Engineer: The target is a phage protein from Archaea, or possibly one domain of it.

Target sequence: MSENLNVTLCYYGISPWEIEVLYGFLNSHFTIIQDEIEANDDDFVSFLDVDIPLTFNDAFFQWFDFKRWEKVKAVFKEMKRRRGSGNALKIVINFSGNPKIGFTIDTEDKQWFDNAIEKIDSVLELLPYHLDPQKIPSDVTEVSYKFDSKSIRWRLNTASSAEKQFMFKGDSWKEIK

Starting binder, a 64-residue minibinder: RRRRRREEFKLLIKLLNKELDEILDRAEAEGGSEEVIERFEDEMDRLIRIFFDKLDEIWAEARQ

A model of the two together, with the target as the first chain:
């Protein structure tokens, strides 16, 4: 039934056996596409981009269930622990939809990294306010969040449409020129 | 020898998945106070660390 749901794992600096663990936790519900790429960011020794072909909403978490989500989060936290501060790890998690919703976890500190991972699903309650049609620029196709370690919260970061880029600053979206 | 280590990886990953499911089944059965949730998260984190250390060790031996 869900065989045509493709999760893409795009990565560098991650051991094949670590990818195999993620595969083992995800393969029952998704077809897993693995794409090892060359390093493209000097600031991060390790990178993992997870593309989930489902919308970030309550229905996804009910279908995916909390057990599988908890296991995936625990793997991400362990990947960070094993690398420490000297081997920076960046994880990006994207959910399809209109708009596409993305989360970037790139904090150096393990505690903040773990907080970011554990608080992703808390953003669900904020989406109606963040995606209010009266506040968001028209025709936005992507919105990204970034974890703010000072406030220990996910914050709106950037958005894009076909030809425009925006940054959330203060209490509103500002076009980037 | 690489074939045997690949089977060992698969077995360990399958065992980890099963053990984590058992922890999560207990957490679900106990309801969900904050203390209960935190305890089960710690237990899962400890278990994953043990398995990852073992998988890393096996991987390192295979590369020597």
């Amino acid at each position: 039934m869900s065989e045509n749901l493709n999760v893409t794992l795009c990565y560098y600096g991650i051991s094949p056996w670590e990818i195999e663990v993620l595969y083992g936790f995800l393969n029952s519900h998704f077809t897993i596409i693995q794409d090892e790429i060359e390093a493209n960011d000097d600031d991060f020794v390790s990178f993992l981009d997870v593309d989930i072909p489902l919308t970030f909403n309550d229905a996804f978490f009910q279908w995916f269930d909390f057990k599988r989500w908890e296991k995936v989060k625990a793997v991400f936290k362990e990947m960070k622990r094993r690398r420490g501060s000297g081997n920076a790890l960046k994880i990006v998690i994207n959910f399809s939809g209109n708009p596409k919703i993305g989360f970037t976890i790139d904090t150096e500190d393990k505690q903040w990294f773990d907080n970011a991972i554990e608080k992703i699903d808390s953003v669900l309650e904020l989406l109606p306010y963040h995606l209010d049609p009266q506040k968001i620029p028209s025709d936005v196709t992507e919105v990204s969040y970034k974890f703010d370690s000072k406030s220990i919260r996910w914050r709106l970061n950037t958005a894009s449409s076909a030809e425009k880029q925006f940054m959330f600053k203060g209490d509103s979206w500002k076009e980037i020129k | 020898r690489r074939r045997r280590r690949r089977e060992e990886f698969k077995l360990l990953i399958k065992l980890l998945n099963k053990e984590l499911d058992e922890i999560l089944d207990r957490a679900e059965a106990e309801g969900g106070s904050e203390e209960v949730i935190e305890r089960f998260e710690d237990e899962m984190d400890r278990l994953i660390r043990i398995f990852f250390d073992k998988l890393d060790e096996i991987w390192a031996e295979a590369r020597q």

What is the site like?

Analyst: It is a helical surface where the target's Trp17, Val21 and Phe25 offer nonpolar packing beside charged residues such as Lys67, Glu70, Lys71, Glu78 and Arg82. The binder meets it with two helices. Every structure and every verdict on binding here is computed, not measured.

Engineer: Each trial alters the parent, the best design so far. Substituted residues are always the binder's, and the partners they touch are the target's. The first has Leu20 to Val, Asp45 to Pro, Asp53 to Tyr and Asp56 to Trp.

Analyst: Leu20 rests on Phe25 and Lys71, while the aspartates form salt bridges with Lys77, Arg81 and Arg82. Predicted binding is much weaker, with no reliable placement of the binder. Lost charge pairs and a helix-breaking proline are plausible causes.

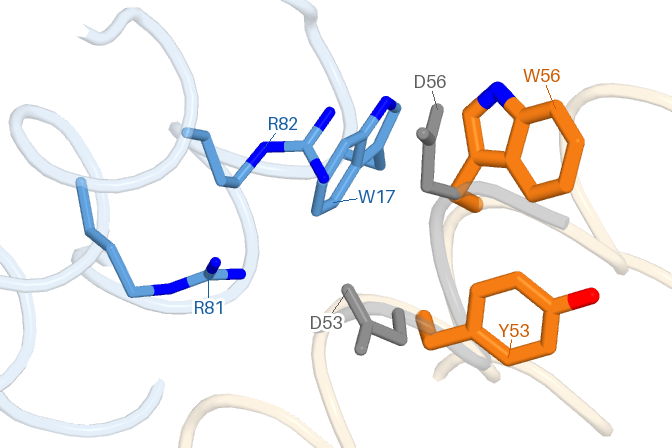
Asp56 to Trp and Asp53 to Tyr by Trp17, Arg81 and Arg82, with old side chains gray, new ones orange and target residues blue. These views use one predicted model apiece and draw its polar contacts as dashes; the text follows the consensus of the predictions, so the two can differ.

Engineer: What about Asp25 to Arg, Arg49 to Asp and Phe52 to Val?

Analyst: Asp25 pairs with Lys67, Arg49 lies against Glu78 and Arg81, and Phe52 sits among Trp17, Val21, Glu78 and Arg82. The variant is predicted to bind far more weakly, and its position is uncertain. Valine probably underfills the ring's space, and arginine may repel Lys67.

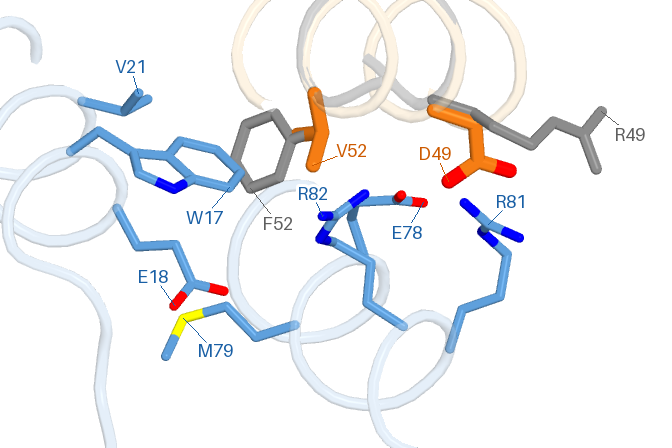
Phe52 to Val and Arg49 to Asp near Trp17, Glu78 and Arg81, overlaid on the parent's pose.

Engineer: And Arg49 to Lys, Phe52 to His, Leu55 to Met and Asp56 to Phe?

Analyst: The last three all touch Trp17, and Arg49 meets Glu78 and Arg81. Predicted binding is much weaker, without a trustworthy pose. Polar histidine may suit this patch poorly, and phenylalanine cannot keep the salt bridge to Arg82.

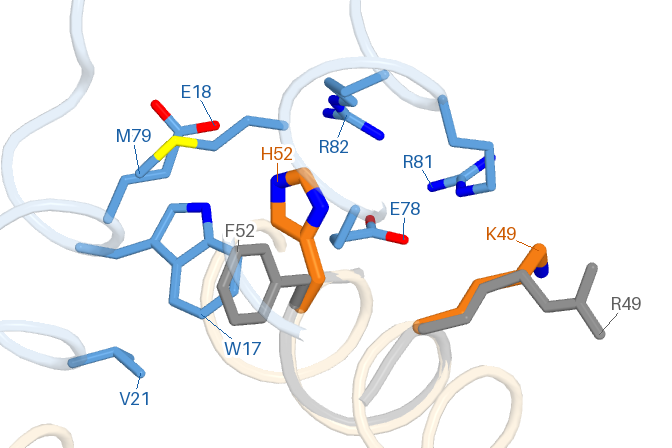
Phe52 to His and Arg49 to Lys near Trp17, Val21, Glu78 and Arg81.

Engineer: Next come Leu20 to Thr, Asp21 to Ser, Leu24 to Tyr and Arg49 to Gly.

Analyst: The first three surround Lys71, with Asp21 pairing with its charge, while Arg49 lies by Arg81. The prediction is far weaker binding and no settled arrangement. Disturbing both packing and charge around Lys71 may be responsible.

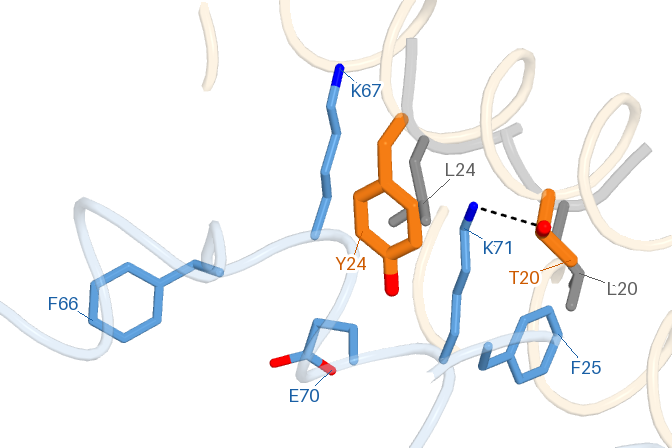
Leu24 to Tyr and Leu20 to Thr beside Phe25, Lys67 and Lys71.

Engineer: How about Leu24 to Trp, Phe52 to Tyr and Asp53 to Asn?

Analyst: Leu24 spans Lys67, Glu70 and Lys71, Phe52 lies by Trp17, and Asp53 bridges to Arg81 and Arg82. Predicted binding comes out much weaker. Tyrosine keeps the ring's partners, but asparagine only grazes the arginines and tryptophan misses Lys71. The binder's Asp25 and Glu28 also lose Lys67, perhaps displaced by the bulkier side chain.

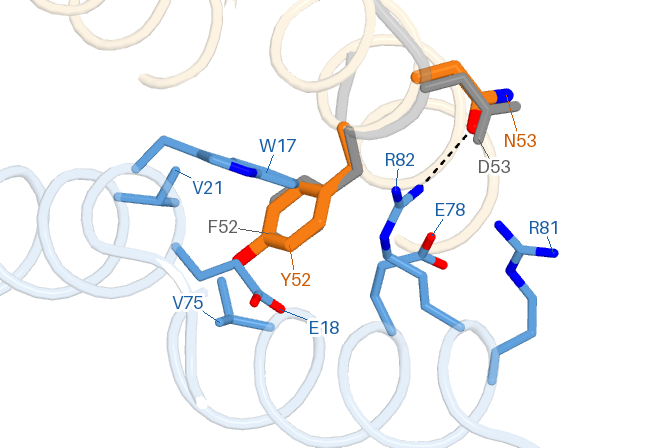
Phe52 to Tyr and Asp53 to Asn near Trp17, Arg81 and Arg82.

Engineer: Then Asp21 to Leu, Asp45 to Glu, Asp56 to Glu and Trp59 to Phe?

Analyst: The aspartates pair with Lys71, Lys77 and Arg82 respectively, and Trp59 covers Pro16 and Trp17. Predicted binding is weaker. Glu56 still reaches Arg82 and Phe59 keeps its partners, but the bridges to Lys71 and Lys77 go, as does the one from the binder's Asp53 to Arg81. Those losses may explain it.

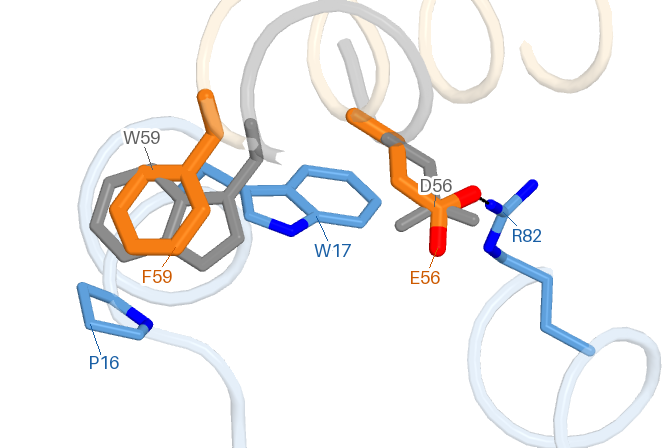
Asp56 to Glu and Trp59 to Phe against Pro16, Trp17 and Arg82.

Engineer: What of Ile37 to Met, Leu47 to Val, Arg49 to Ala and Asp56 to Glu?

Analyst: Ile37 and Leu47 have no lasting contact, Arg49 sits near the like-charged Arg81, and Asp56 touches Trp17 and Arg82. Predicted binding is stronger, so this becomes the parent. Met37 reaches Glu70, and Glu56 keeps both partners, although the binder's Asp53 loses Arg81. Added packing and less repulsion may help, but no substitution is isolated.

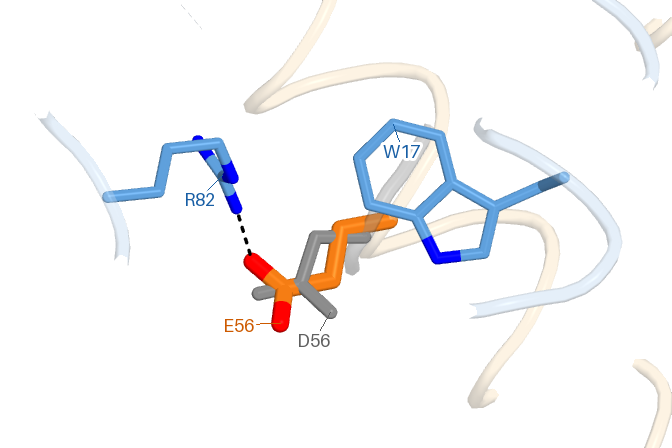
Asp56 to Glu beside Trp17 and Arg82.

Engineer: From there, Leu24 to Met and Glu56 to Asp?

Analyst: Leu24 lies along Lys67, Glu70 and Lys71, and Glu56 touches Trp17 and Arg82. The pair gives weaker predicted binding. Methionine keeps the same neighbours, whereas aspartate holds Arg82 but leaves Trp17, and the binder's Asp53 loses Arg82. Glutamate's extra length may fit this parent better.

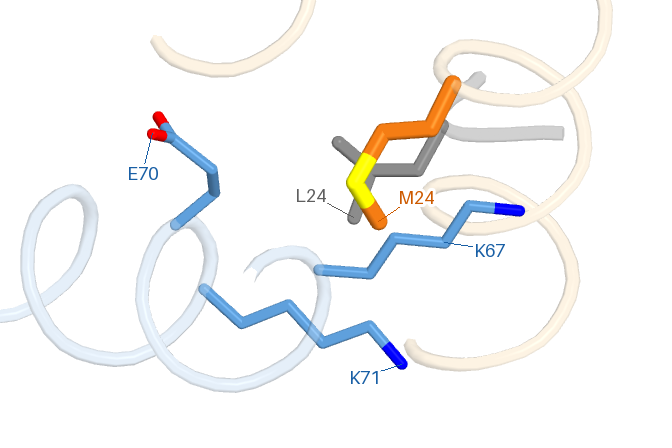
Leu24 to Met beside Lys67, Glu70 and Lys71.

Engineer: And Phe9 to Tyr, Leu24 to Val, Phe52 to Tyr and Asp53 to Pro?

Analyst: Phe9 touches Trp17 and Glu20, Leu24 and Phe52 hold their usual places, and Asp53 pairs with Arg82. Predicted binding is far weaker, with no dependable pose. Proline removes a charge and probably distorts the helix beside position 52.

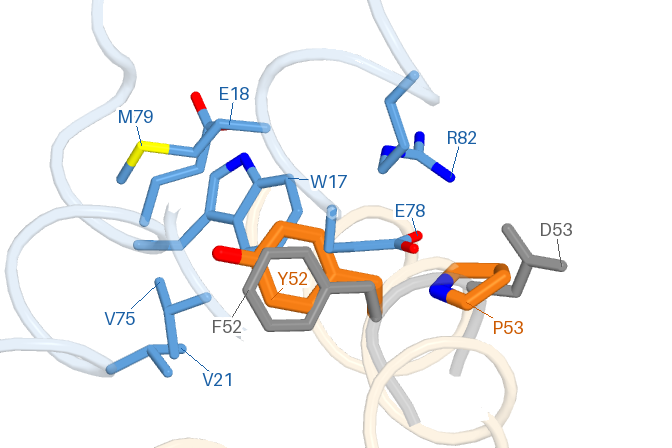
Phe52 to Tyr and Asp53 to Pro near Trp17, Val21 and Arg82.

Engineer: Suppose Phe52 to Ala and Trp59 to Lys.

Analyst: Both rings lean on Trp17, and Trp59 also on Pro16. Without them, predicted binding is much weaker. Alanine loses Val21 and lysine merely brushes Ser15, which suggests this patch needs broad nonpolar cover.

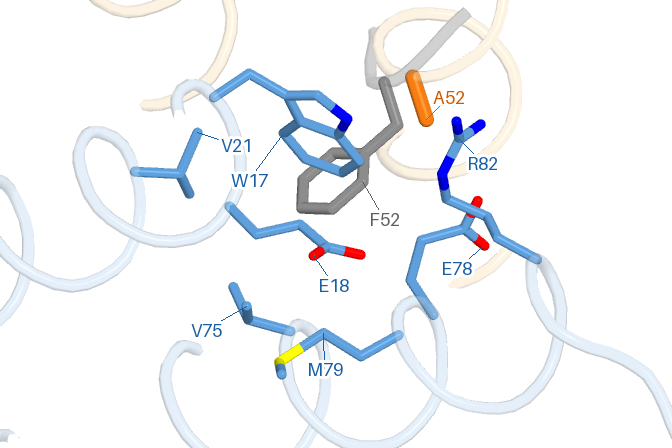
Phe52 to Ala among Trp17, Val21, Glu78 and Arg82.

Engineer: What about Leu24 to Phe, Phe52 to Ile and Glu56 to Tyr?

Analyst: Leu24 touches Lys67, Glu70 and Lys71, while the others share Trp17 and Arg82. Binding is predicted to be much weaker. Phe24 keeps only Lys67, Ile52 loses Val21 and Glu78, and Tyr56 gives up the salt bridge. Shape and charge evidently matter alongside hydrophobicity.

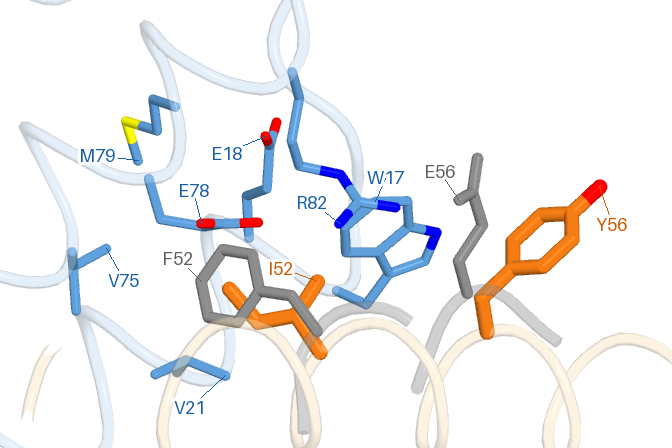
Phe52 to Ile and Glu56 to Tyr near Trp17, Val21 and Arg82.

Engineer: Now Asn17 to Ser and Glu41 to Arg.

Analyst: Asn17 touches Phe25 and hydrogen-bonds to Lys71, and Glu41 sits near the like-charged Glu118. Predicted binding is stronger, and both substitutions carry forward. Serine preserves its contacts, while arginine forms salt bridges with Glu70 and Glu118 despite nearby Lys73. Turning repulsion into attraction is the likely benefit, though the two changes come together.

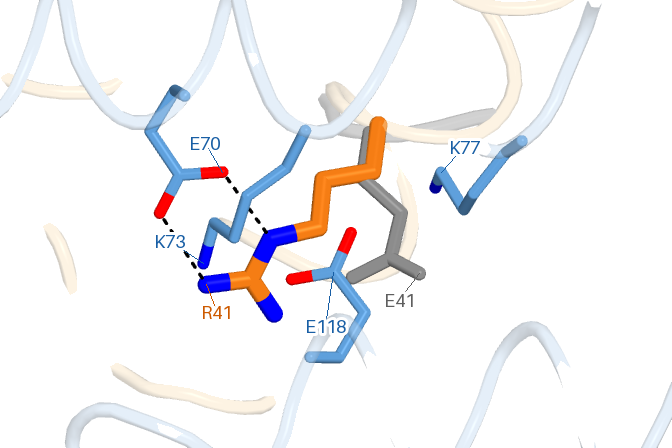
Glu41 to Arg among Glu70, Lys73, Lys77 and Glu118.

Engineer: And Arg1 to Ser, Phe9 to Leu and Ala62 to Ile?

Analyst: Only Phe9 has steady partners, Trp17 and Glu20. This set yields stronger predicted binding and becomes the parent. Leu9 keeps just Glu20 and the others remain off the interface, so contacts do not explain the gain.

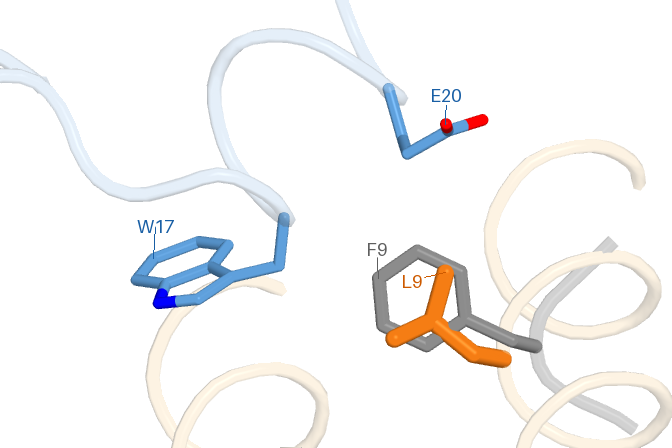
Phe9 to Leu beside Trp17 and Glu20.

Engineer: How about Leu16 to Pro, Leu24 to Val and Leu55 to Ile?

Analyst: Leu16 rests on Phe25, Leu24 on Lys67 and Glu70, and Leu55 on Trp17. Predicted binding turns much weaker. Isoleucine adds Val21, but valine loses Glu70 and proline leaves Phe25, as does the binder's Ser17. A disrupted first helix is a plausible cause.

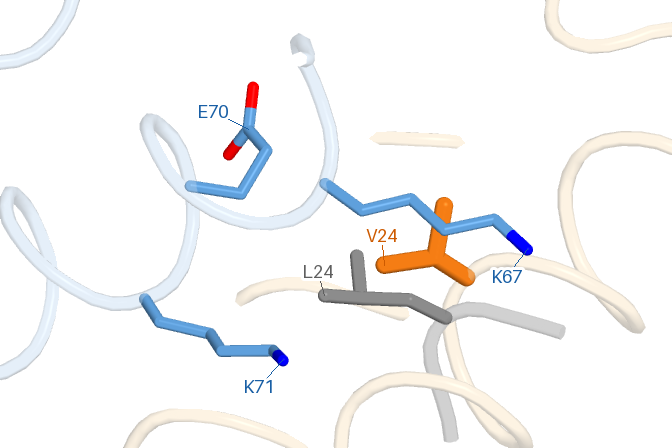
Leu24 to Val near Lys67, Glu70 and Lys71.

Engineer: Then Leu9 to Gln, Leu16 to Met, Glu28 to Asp and Arg41 to Asn?

Analyst: The leucines touch Glu20 and Phe25, Glu28 skims Lys67, and Arg41 pairs with Glu70 and Glu118. The result is weaker predicted binding. Methionine adds Val21, but Gln9 and Asn41 make only glancing contact, and Asp28 none that lasts. Losing arginine's salt bridges probably contributes.

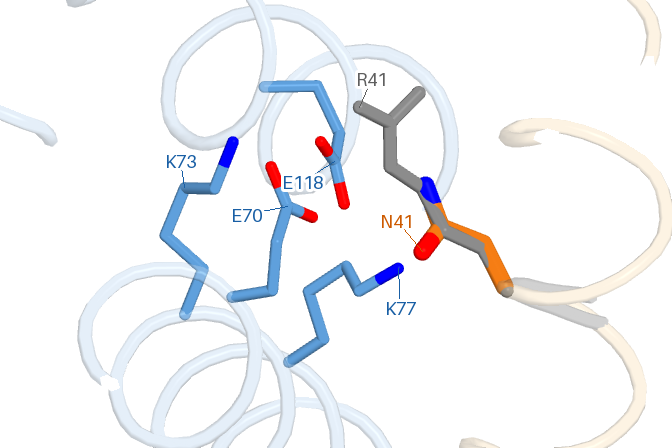
Arg41 to Asn among Glu70, Lys73, Lys77 and Glu118.

Engineer: What of Leu20 to Ile, Asp25 to Trp and Asp53 to Gln?

Analyst: Leu20 touches Phe25 and Lys71, and the aspartates pair with Lys67 and Arg82. Predicted binding is weaker. Isoleucine loses Phe25, neither salt bridge survives, and the binder's Met44 leaves Glu70 and Lys71. Both packing and charge seem to suffer.

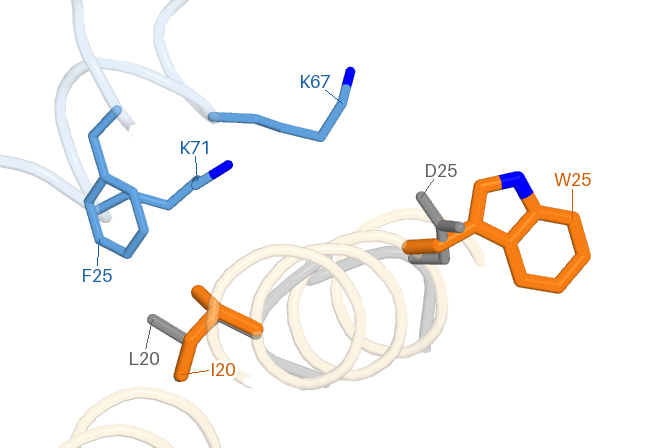
Leu20 to Ile and Asp25 to Trp near Phe25, Lys67 and Lys71.

Engineer: And Glu28 to Ile, Asp45 to Ala and Asp53 to Gly?

Analyst: Glu28 is marginal at Lys67, while the aspartates pair with Lys77 and Arg82. Predicted binding is far weaker, and the placement is unreliable. The acids' partners go unmatched, and glycine may loosen the helix.

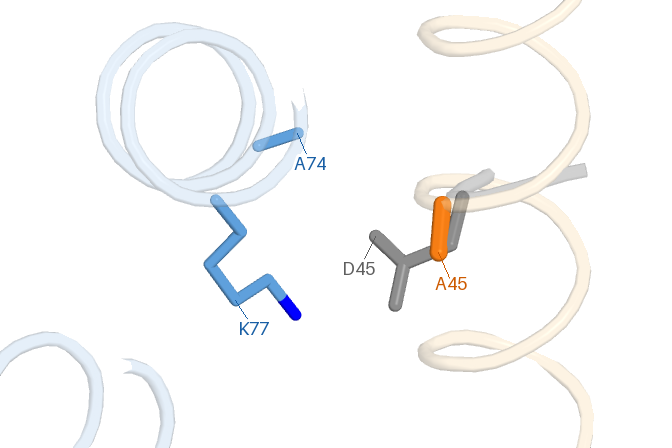
Asp45 to Ala near Ala74 and Lys77, overlaid on the parent's pose.

Engineer: Which design comes out best?

Analyst: The one carrying Arg1 to Ser, Phe9 to Leu, Asn17 to Ser, Ile37 to Met, Glu41 to Arg, Leu47 to Val, Arg49 to Ala, Asp56 to Glu and Ala62 to Ile. Its predicted binding is much stronger than the starting binder's, with a confidently modelled interface.

Final sequence: SRRRRREELKLLIKLLSKELDEILDRAEAEGGSEEVMERFRDEMDRVIAIFFDKLEEIWAEIRQ

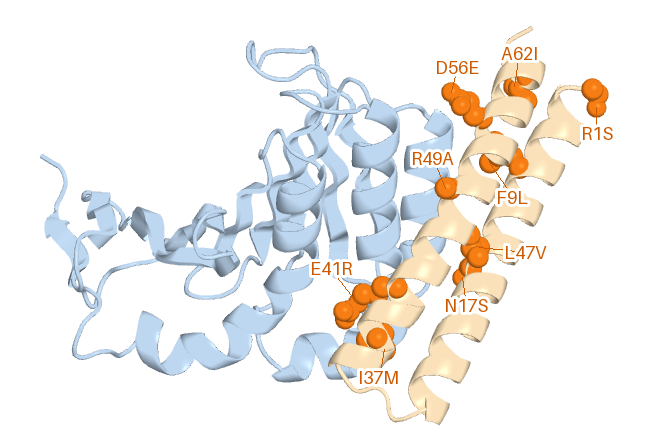
The final complex, with the target pale blue, the binder pale orange and side chains that differ from the start as orange spheres.

Engineer: So what does this target want?

Analyst: The predictions favor the binder's Phe52, Leu55 and Trp59 around the target's Trp17, leucines at 16 and 20 against Phe25, and Leu24 along Lys67 and Glu70. They favor acids at binder positions 21, 25, 45, 53 and 56, facing Lys71, Lys67, Lys77 and Arg82, with arginine at 41 for Glu70 and Glu118. Methionine at 37 and alanine at 49 also belong to the preferred design. Since substitutions come in groups, individual effects remain inferences, but the predictions disfavor replacing Phe52, putting aromatic rings at 24, removing the paired acids and placing proline within either helix.